Target, an NADH:ubiquinone oxidoreductase 30 kDa subunit domain-containing protein from Chloroflexota: MSATEEILQNAEDLLQPYAQSLTRPETTRLDVYLQRENLLAAVKALVDARWGYLSTITGIDRPAPAAEDDQTQPEGEIEVLYSFCSGAAVVSLRVRVPYSNAVLPSICPLIPSATLGERELMEMFGVKVEGTPDTSRLILADSWPEGVYPLRKSFVPPVRVSGEAEGG

Starting binder, a 119-residue nanobody (VHH): EVQLVESGGGLVQAGGSLRLSCAASGFTFRRYAMGWYRQAPGKQRVVVASIFVNGSTEYPDSVKGRFTISRDNAKNTVYLQMNSLKPEDTAVYYCAKLDYERYGLTDHWGQGTQVTVSS

Computed backbone of the complex, before any changes:
Amino acid sequence: MSATEEILQNAEDLLQPYAQSLTRPETTRLDVYLQRENLLAAVKALVDARWGYLSTITGIDRPAPAAEDDQTQPEGEIEVLYSFCSGAAVVSLRVRVPYSNAVLPSICPLIPSATLGERELMEMFGVKVEGTPDTSRLILADSWPEGVYPLRKSFVPPVRVSGEAEGG
Amino acid sequence: EVQLVESGGGLVQAGGSLRLSCAASGFTFRRYAMGWYRQAPGKQRVVVASIFVNGSTEYPDSVKGRFTISRDNAKNTVYLQMNSLKPEDTAVYYCAKLDYERYGLTDHWGQGTQVTVSS
Repeated sequence: MSATEEILQNAEDLLQPYAQSLTRPETTRLDVYLQRENLLAAVKALVDARWGYLSTITGIDRPAPAAEDDQTQPEGEIEVLYSFCSGAAVVSLRVRVPYSNAVLPSICPLIPSATLGERELMEMFGVKVEGTPDTSRLILADSWPEGVYPLRKSFVPPVRVSGEAEGG
Repeated sequence: EVQLVESGGGLVQAGGSLRLSCAASGFTFRRYAMGWYRQAPGKQRVVVASIFVNGSTEYPDSVKGRFTISRDNAKNTVYLQMNSLKPEDTAVYYCAKLDYERYGLTDHWGQGTQVTVSS
């Protein structure tokens, strides 16, 4: 068993109590799918064990697939990946929230440096991160319209009107 | 190759009990959520129980309190204990491996086991 495999097995054991399911998408990766209610406990388990460090928080827009039977079509979701690294090993906590209730708890009480990733998530995907210490914009201009999230797949850039492009 | 083999179905009087079993192979069982679905004649398959890796369970209101899902990771087996059975529970029952990449949907079903509840 490689050192990387031992590190990943340790994470799997730590995270199993919180997981809906787990996958190994590559030999150096463990993905842990979990309900949002288990996010803080899973992060705490990694932090308490000093399992690596938080590398990124990544949002993914996952629109519902086209349904052949419209009575059972699931709602689209925002998926948020909390990726932790230890050596070559990567563990991603994967949480999905529906568009109609795109809310997650802040992990900043456990990992204060998460604030930047949480601000980006709110700004780019419109996920409300409850208890996050700073909700001010990080990337988008203050004049950017409310409710317009440029990393959602539904985003359509505004049409520029010909003849109004000044030096600017 | 994922294989799921259900057993334990049969004919039972209303108010009775049955225990279904599902033997799983072809995947790392302990890593996946598992479920039981049922399909009555002319109806869609619907979930009647789910069990996650963390041991938590979910049930629709129609069976809550009467059905209990459990798993044994050492035996790669999932169970459904069905108590206080009603004629409306009559269906083919399917074991399923749940796929969270597909919104909790599954392409992996067993052959099913018939449960018939007589009044």

The site centred on target residues Gln16 to Arg24, which run from a helix through a short loop into a strand. Around them lay the helical Glu12, the strand residues Tyr33, Arg94 and Arg96, and a loop that includes Pro65 to Gln73. Both chains are numbered sequentially, not by an antibody scheme. Every structure and outcome described here was computed, and none was tested experimentally.

In the starting model, the binder's CDR1 paired Arg30 and Arg31 with target Glu12. In CDR2, Val53 and Asn54 made backbone-to-backbone hydrogen bonds with target Gln20 and Ala19, respectively. CDR3 set Tyr100 and Glu101 against target Tyr33, and Glu101 also formed salt bridges with target Arg94 and Arg96.

The first variant, Y103G in CDR3, was predicted to be beneficial. The tyrosine had hydrogen-bonded to the backbone of target Arg62 and Pro63 and rested against Pro65 and Glu77. Glycine gave all this up and only grazed target Arg96, while binder Glu101 lost its salt bridge to target Arg94. Lost contacts do not explain a gain, though the loop may have settled more easily with a small, flexible residue. This variant became the current lead.

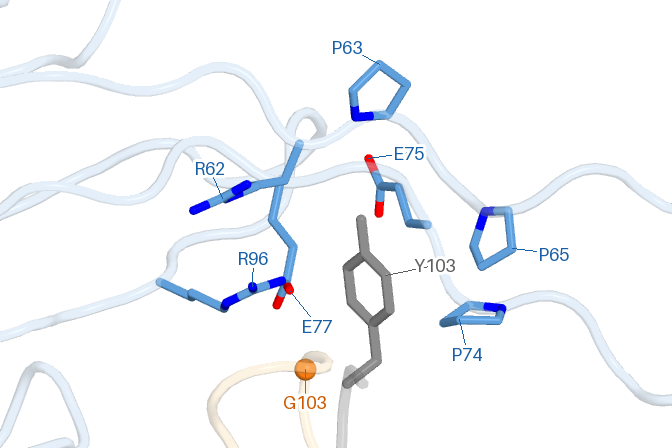
Y103G near target Arg62, Pro63, Pro65, Glu77 and Arg96, with the old side chain in gray, the new residue in orange and the target's residues in blue. Here and below, any dashes link polar atoms that lie close in one sampled model; some don't hold up in repeat predictions, and the text doesn't count them.

Y100M, also in CDR3, was expected to enhance affinity and was carried forward with Y103G. In the preceding lead, the tyrosine lay against target Gln20 and Tyr33. Methionine kept both partners and reached Ser21 as well. A flexible, unbranched side chain may have followed the surface of these strands more closely than a rigid ring could.

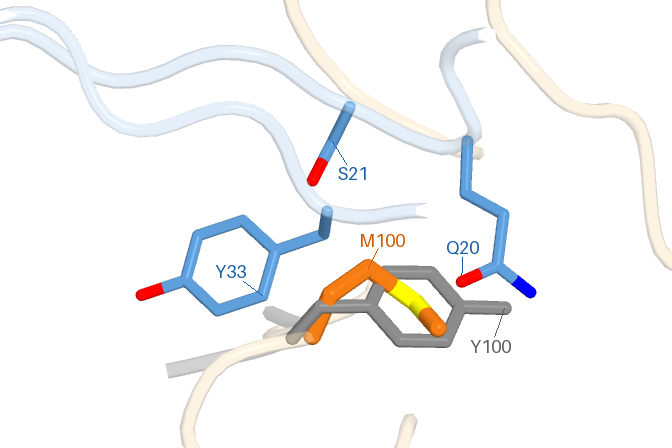
Y100M beside target Gln20, Ser21 and Tyr33.

G103E was predicted to be deleterious, so glycine stayed. Where glycine had only brushed target Glu77 and Arg96, glutamate put a negative charge close to Glu77. Its neighbours gained polar contacts: binder Met100 made a backbone hydrogen bond to target Arg96, and binder Glu101 formed a salt bridge with target Arg62 and traded its packing on Tyr33 for a hydrogen bond. Charge repulsion plausibly outweighed these. Since tyrosine had also fared worse than glycine, room or backbone freedom may have mattered too.

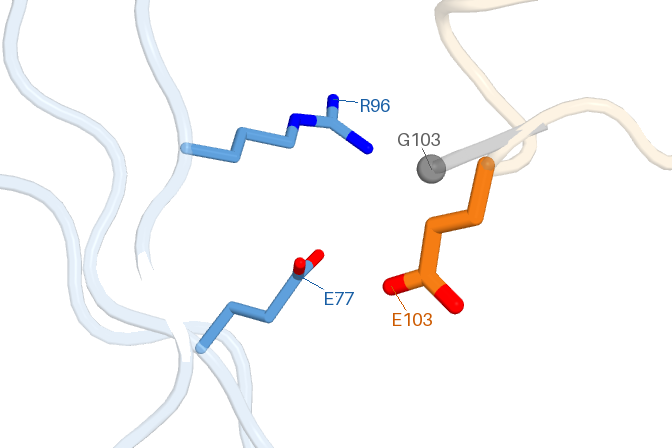
G103E with target Glu77 and Arg96.

At the adjacent position, R102G gave what was expected to be a weaker binder and was dropped. The arginine had made only glancing contact with target Arg96, and glycine made no lasting contact. Over in CDR2, binder Asn54 lost a hydrogen bond to the backbone of target Ala19. The local contacts explain little, but a second consecutive glycine may have left CDR3 too loose.

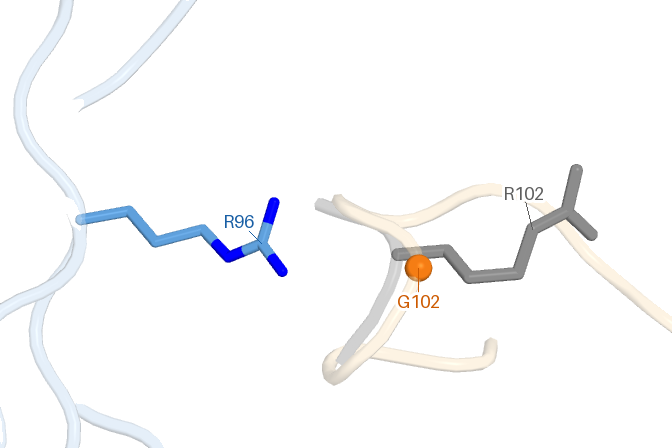
R102G with target Arg96.

A33E, in CDR1, was predicted to be strongly deleterious and was not kept. The alanine sat just within reach of target Gln20 and Ser21. With glutamate, the nanobody could not be placed reliably on the target, so there were no new contacts to interpret. A longer, charged side chain may have lacked both space and a compensating partner beside that strand.

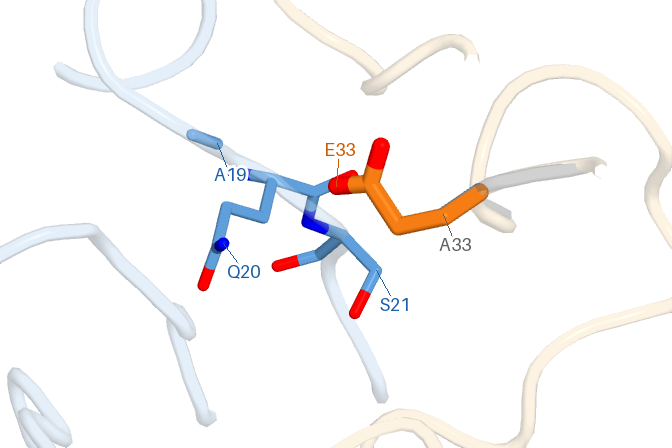
A33E laid onto the current lead's pose, near target Ala19, Gln20 and Ser21.

The CDR1 mutation R31Y was predicted to be neutral. Arginine had formed a salt bridge with target Glu12 but also sat near the positive charge of target Arg24. Tyrosine hydrogen-bonded to Glu12, lay against Glu12, Leu22 and Arg24, and preserved the backbone pairing with Leu22. Elsewhere, binder Val53 gained a backbone hydrogen bond to target Gln16, and binder Tyr32 came away from target Thr23. Losing a salt bridge seems to have been balanced by added packing and less repulsion. The current lead kept Arg31.

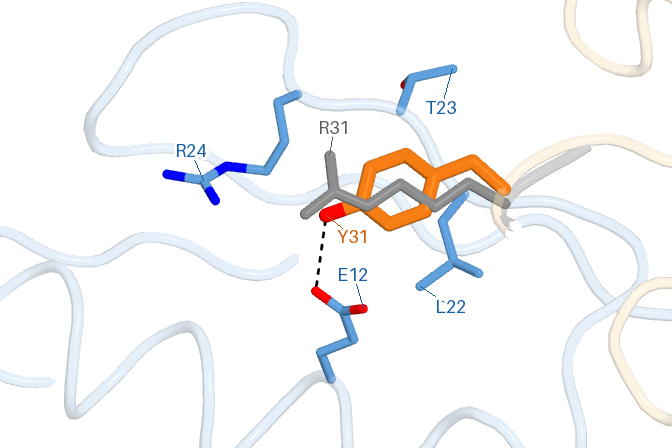
R31Y among target Glu12, Leu22, Thr23 and Arg24.

In CDR2, V53F was expected to reduce affinity sharply, and valine was retained. Valine nestled among target Gln16, Ala19, Gln20 and Leu22, with its backbone bonded to that of Gln20. Phenylalanine kept the same partners, but the surroundings shifted. Binder Asn54 lost a hydrogen bond to the backbone of target Ala19 and gained one to that of Pro17, while binder Tyr32 lost its contact with target Thr23. The ring was probably too large to fit without disturbing how the loops sat.

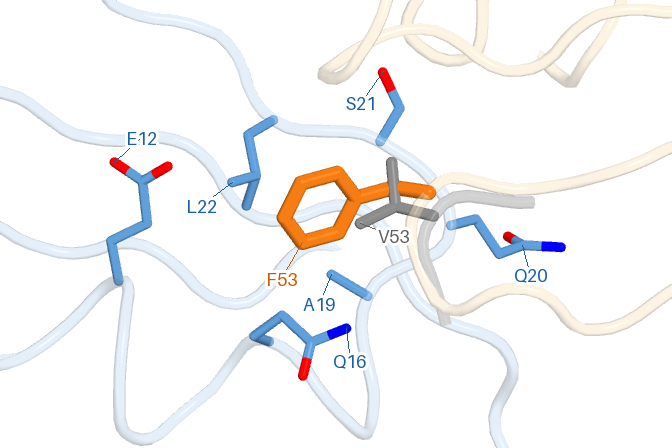
V53F among target Gln16, Ala19, Gln20 and Leu22.

The N54F variant was expected to be a much weaker binder and was set aside. Asparagine had fitted against the target's Pro17, Tyr18 and Ala19, hydrogen-bonding to the backbone of the last two and pairing its own main chain with Ala19. The variant yielded no dependable binding arrangement. A small amide suits the exposed peptide groups of a loop, and a bulky phenyl ring cannot replace its hydrogen bonds, which probably accounts for the loss.

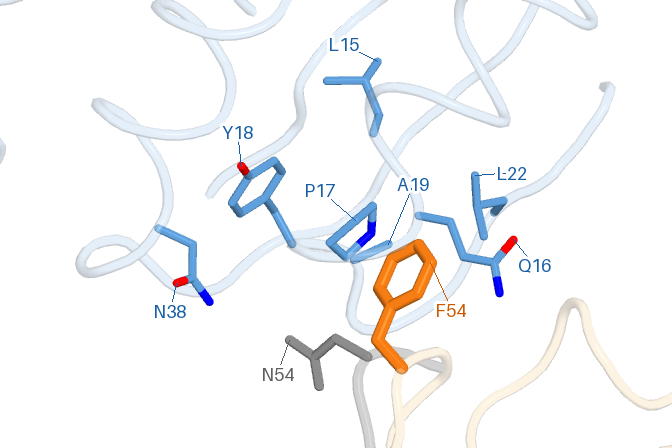
N54F laid onto the current lead's pose, near target Pro17, Tyr18 and Ala19.

F52N, in the same binder loop, came out neutral in the prediction and was not adopted. Asparagine leaned on target Gln20 as phenylalanine had, although binder Asn54 lost a hydrogen bond to the backbone of target Ala19. The contact with Gln20 apparently did not require an aromatic ring.

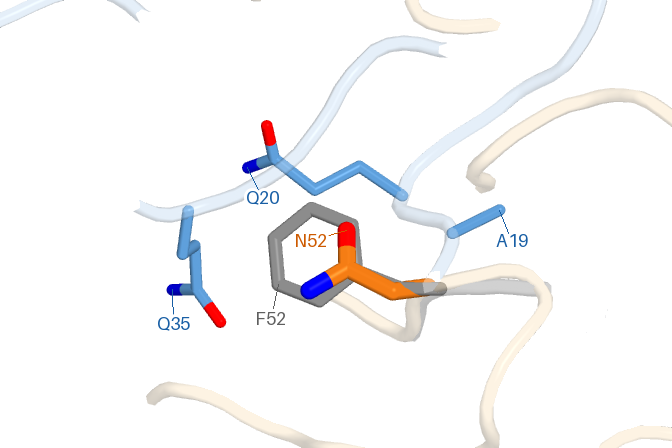
F52N beside target Ala19, Gln20 and Gln35.

Back in CDR1, A33Y was expected to reduce affinity greatly, and alanine stayed. Like alanine, the tyrosine only skimmed target Gln20 and Ser21, so the contacts do not account for the drop. Taken with the glutamate result, it suggests that binder position 33 needed to be small, perhaps because a larger side chain crowded the nanobody's own loops.

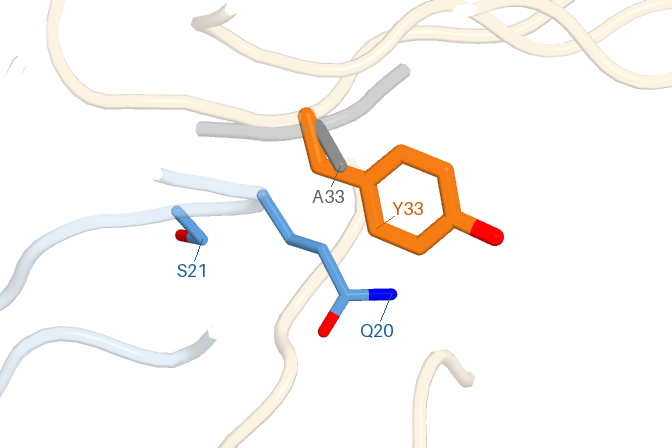
A33Y beside target Gln20 and Ser21.

Y32N, one residue earlier, was predicted to be beneficial and joined Y103G+Y100M in the current lead. Tyrosine had rested on target Thr23, whereas asparagine made only faint contact with Gln20 and Ser21. No new bond to the target explains the gain. Removing the ring may have let CDR1 and its neighbours sit more comfortably along the target strand.

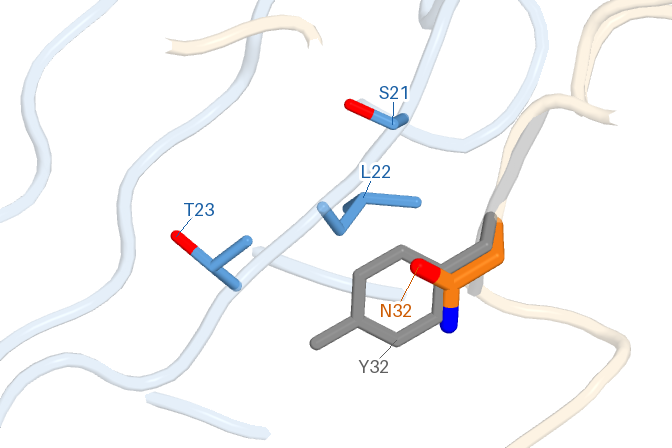
Y32N near target Ser21, Leu22 and Thr23.

The CDR3 mutation E101L was expected to leave affinity about the same, and glutamate was kept. Both residues lay against target Tyr33 and made a backbone hydrogen bond to Arg96. In the variant, framework Arg45 of the binder gained a backbone pairing with target Asp70, while binder Met100 lost touch with target Ser21. In this background, position 101 seemed to contribute through packing and its main chain, with little need for a charge.

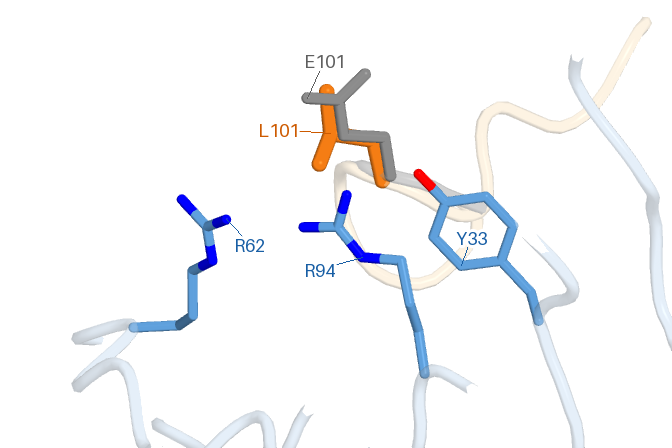
E101L with target Tyr33, Arg62 and Arg94.

V53H, in CDR2, was predicted to be strongly deleterious, and the current lead kept its valine. That residue had tucked in among target Gln16, Ala19, Gln20, Ser21 and Leu22, pairing its backbone with that of Gln20. With histidine, the nanobody's placement on the target was too uncertain for any contacts to be read. As with phenylalanine, a ring was probably too bulky for this snug spot, and the polar imidazole may also have been costly to bury.

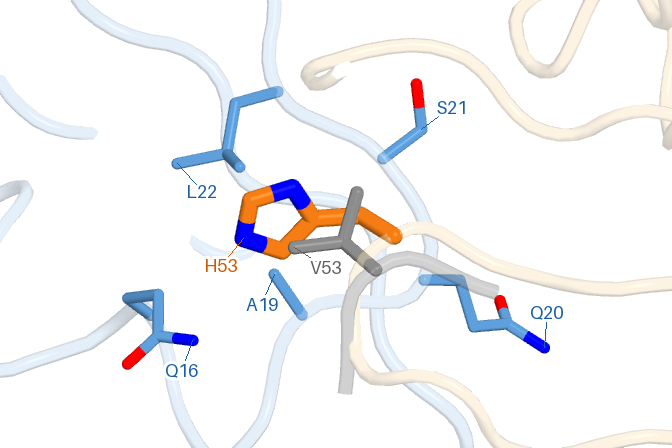
V53H with target Gln16, Ala19, Gln20, Ser21 and Leu22.

In CDR3, L105S was predicted to be neutral and was not taken forward. Leucine had lain against target Gln71, and serine found no steady partner. That contact with a polar loop residue was apparently worth little.

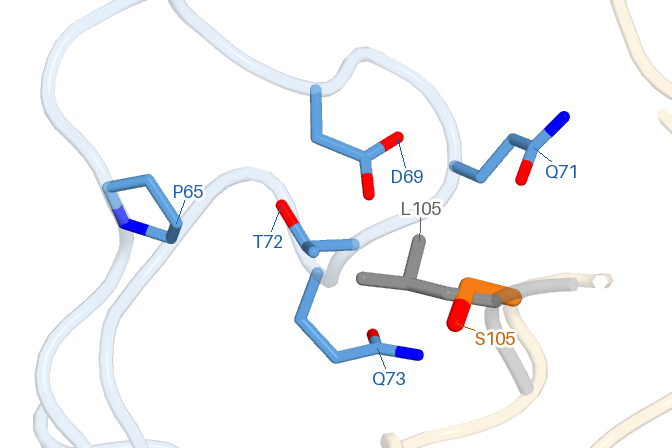
L105S near target Pro65, Asp69, Gln71, Thr72 and Gln73.

With F52E, the nanobody was expected to be neither a stronger nor a weaker binder, so Phe52 remained. Glutamate kept the packing on target Gln20 and added hydrogen bonds to Gln20 and Gln35, while binder Leu105 picked up target Pro65. However, binder Glu58 lost its own hydrogen bond to Gln35. One bond thus replaced another, and the cost of stripping water from a carboxylate may have absorbed the remaining gain.

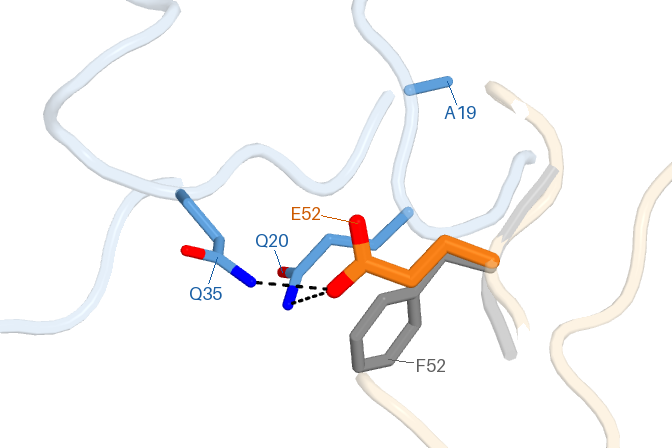
F52E beside target Ala19, Gln20 and Gln35.

For R30H in CDR1, the predicted effect was neutral, and the current lead was unchanged. Arginine's salt bridge with target Glu12 disappeared, and histidine made no persistent contact in its place. Exposed salt bridges often contribute little, and binder Arg31 was still available to pair with the same glutamate.

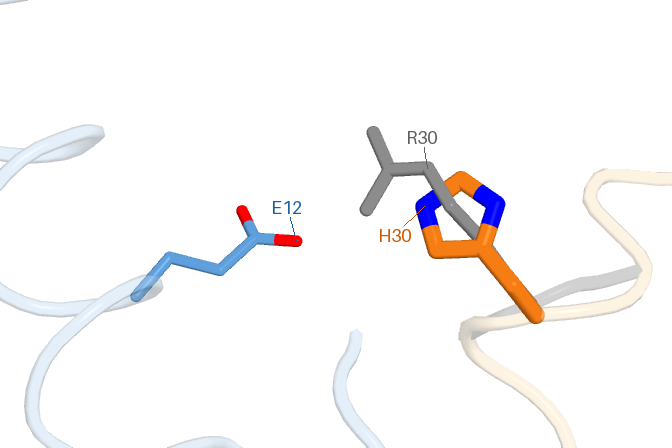
R30H with target Glu12.

M100T was expected to reduce affinity, so methionine stayed. It had spanned target Gln20, Ser21 and Tyr33, whereas threonine offered just a hydrogen bond to Ser21. Binder Glu101 gained a hydrogen bond to target Tyr33, but binder Glu58 lost its bond to target Gln35, and binder Thr106 and Trp109 both let go of target Gln71. The short, branched side chain probably could not cover the patch, and the effect appeared to spread across the interface.

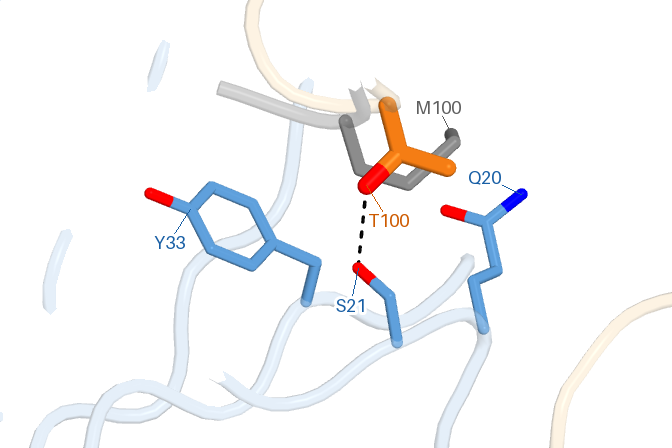
M100T beside target Gln20, Ser21 and Tyr33.

The best design overall was Y32N+Y100M+Y103G, expected to be a much stronger binder than the starting nanobody: EVQLVESGGGLVQAGGSLRLSCAASGFTFRRNAMGWYRQAPGKQRVVVASIFVNGSTEYPDSVKGRFTISRDNAKNTVYLQMNSLKPEDTAVYYCAKLDMERGGLTDHWGQGTQVTVSS

Its interface was modelled with confidence. CDR1 and CDR2 followed the target from Glu12 to Leu22, and binder Met100 and Glu101 covered target Tyr33. Along the target's longer loop, the binder's framework Gln44 hydrogen-bonded to the backbone of Asp69, and its Arg45 formed a salt bridge with Asp70. Binder Leu105, Thr106 and Trp109 gathered around target Gln71.

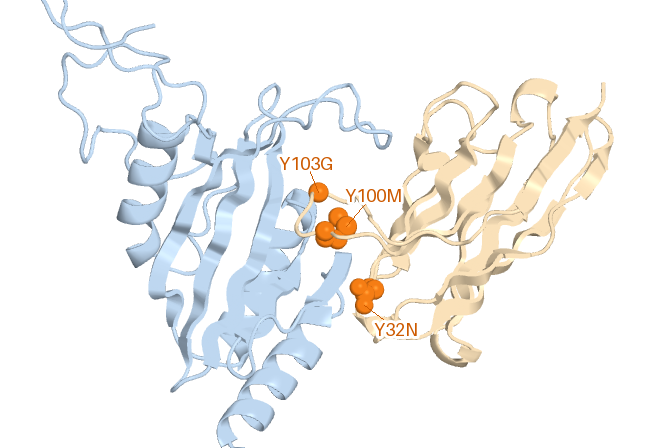
The whole final complex, with the target in pale blue, the binder in pale orange and the side chains that differ from the start as orange spheres.

Against this target, the predictions favored a binder that paired its backbone with target Ala19, Gln20 and Leu22, through binder positions 54, 53 and 31. They preferred a compact hydrophobic valine at binder position 53, a hydrogen-bonding asparagine at 54 and a small alanine at 33. At binder position 100, a long, flexible, nonpolar methionine did better than either a ring or a short polar residue. Asparagine at 32 and glycine at 103 were favored over tyrosines, even though the tyrosines touched more of the target. Binder positions 30, 31, 52, 101 and 105 tolerated the individual replacements tried. The predictions argued against bulk at binder positions 33, 53 and 54, a negative charge at 103 beside target Glu77, and a second glycine at 102.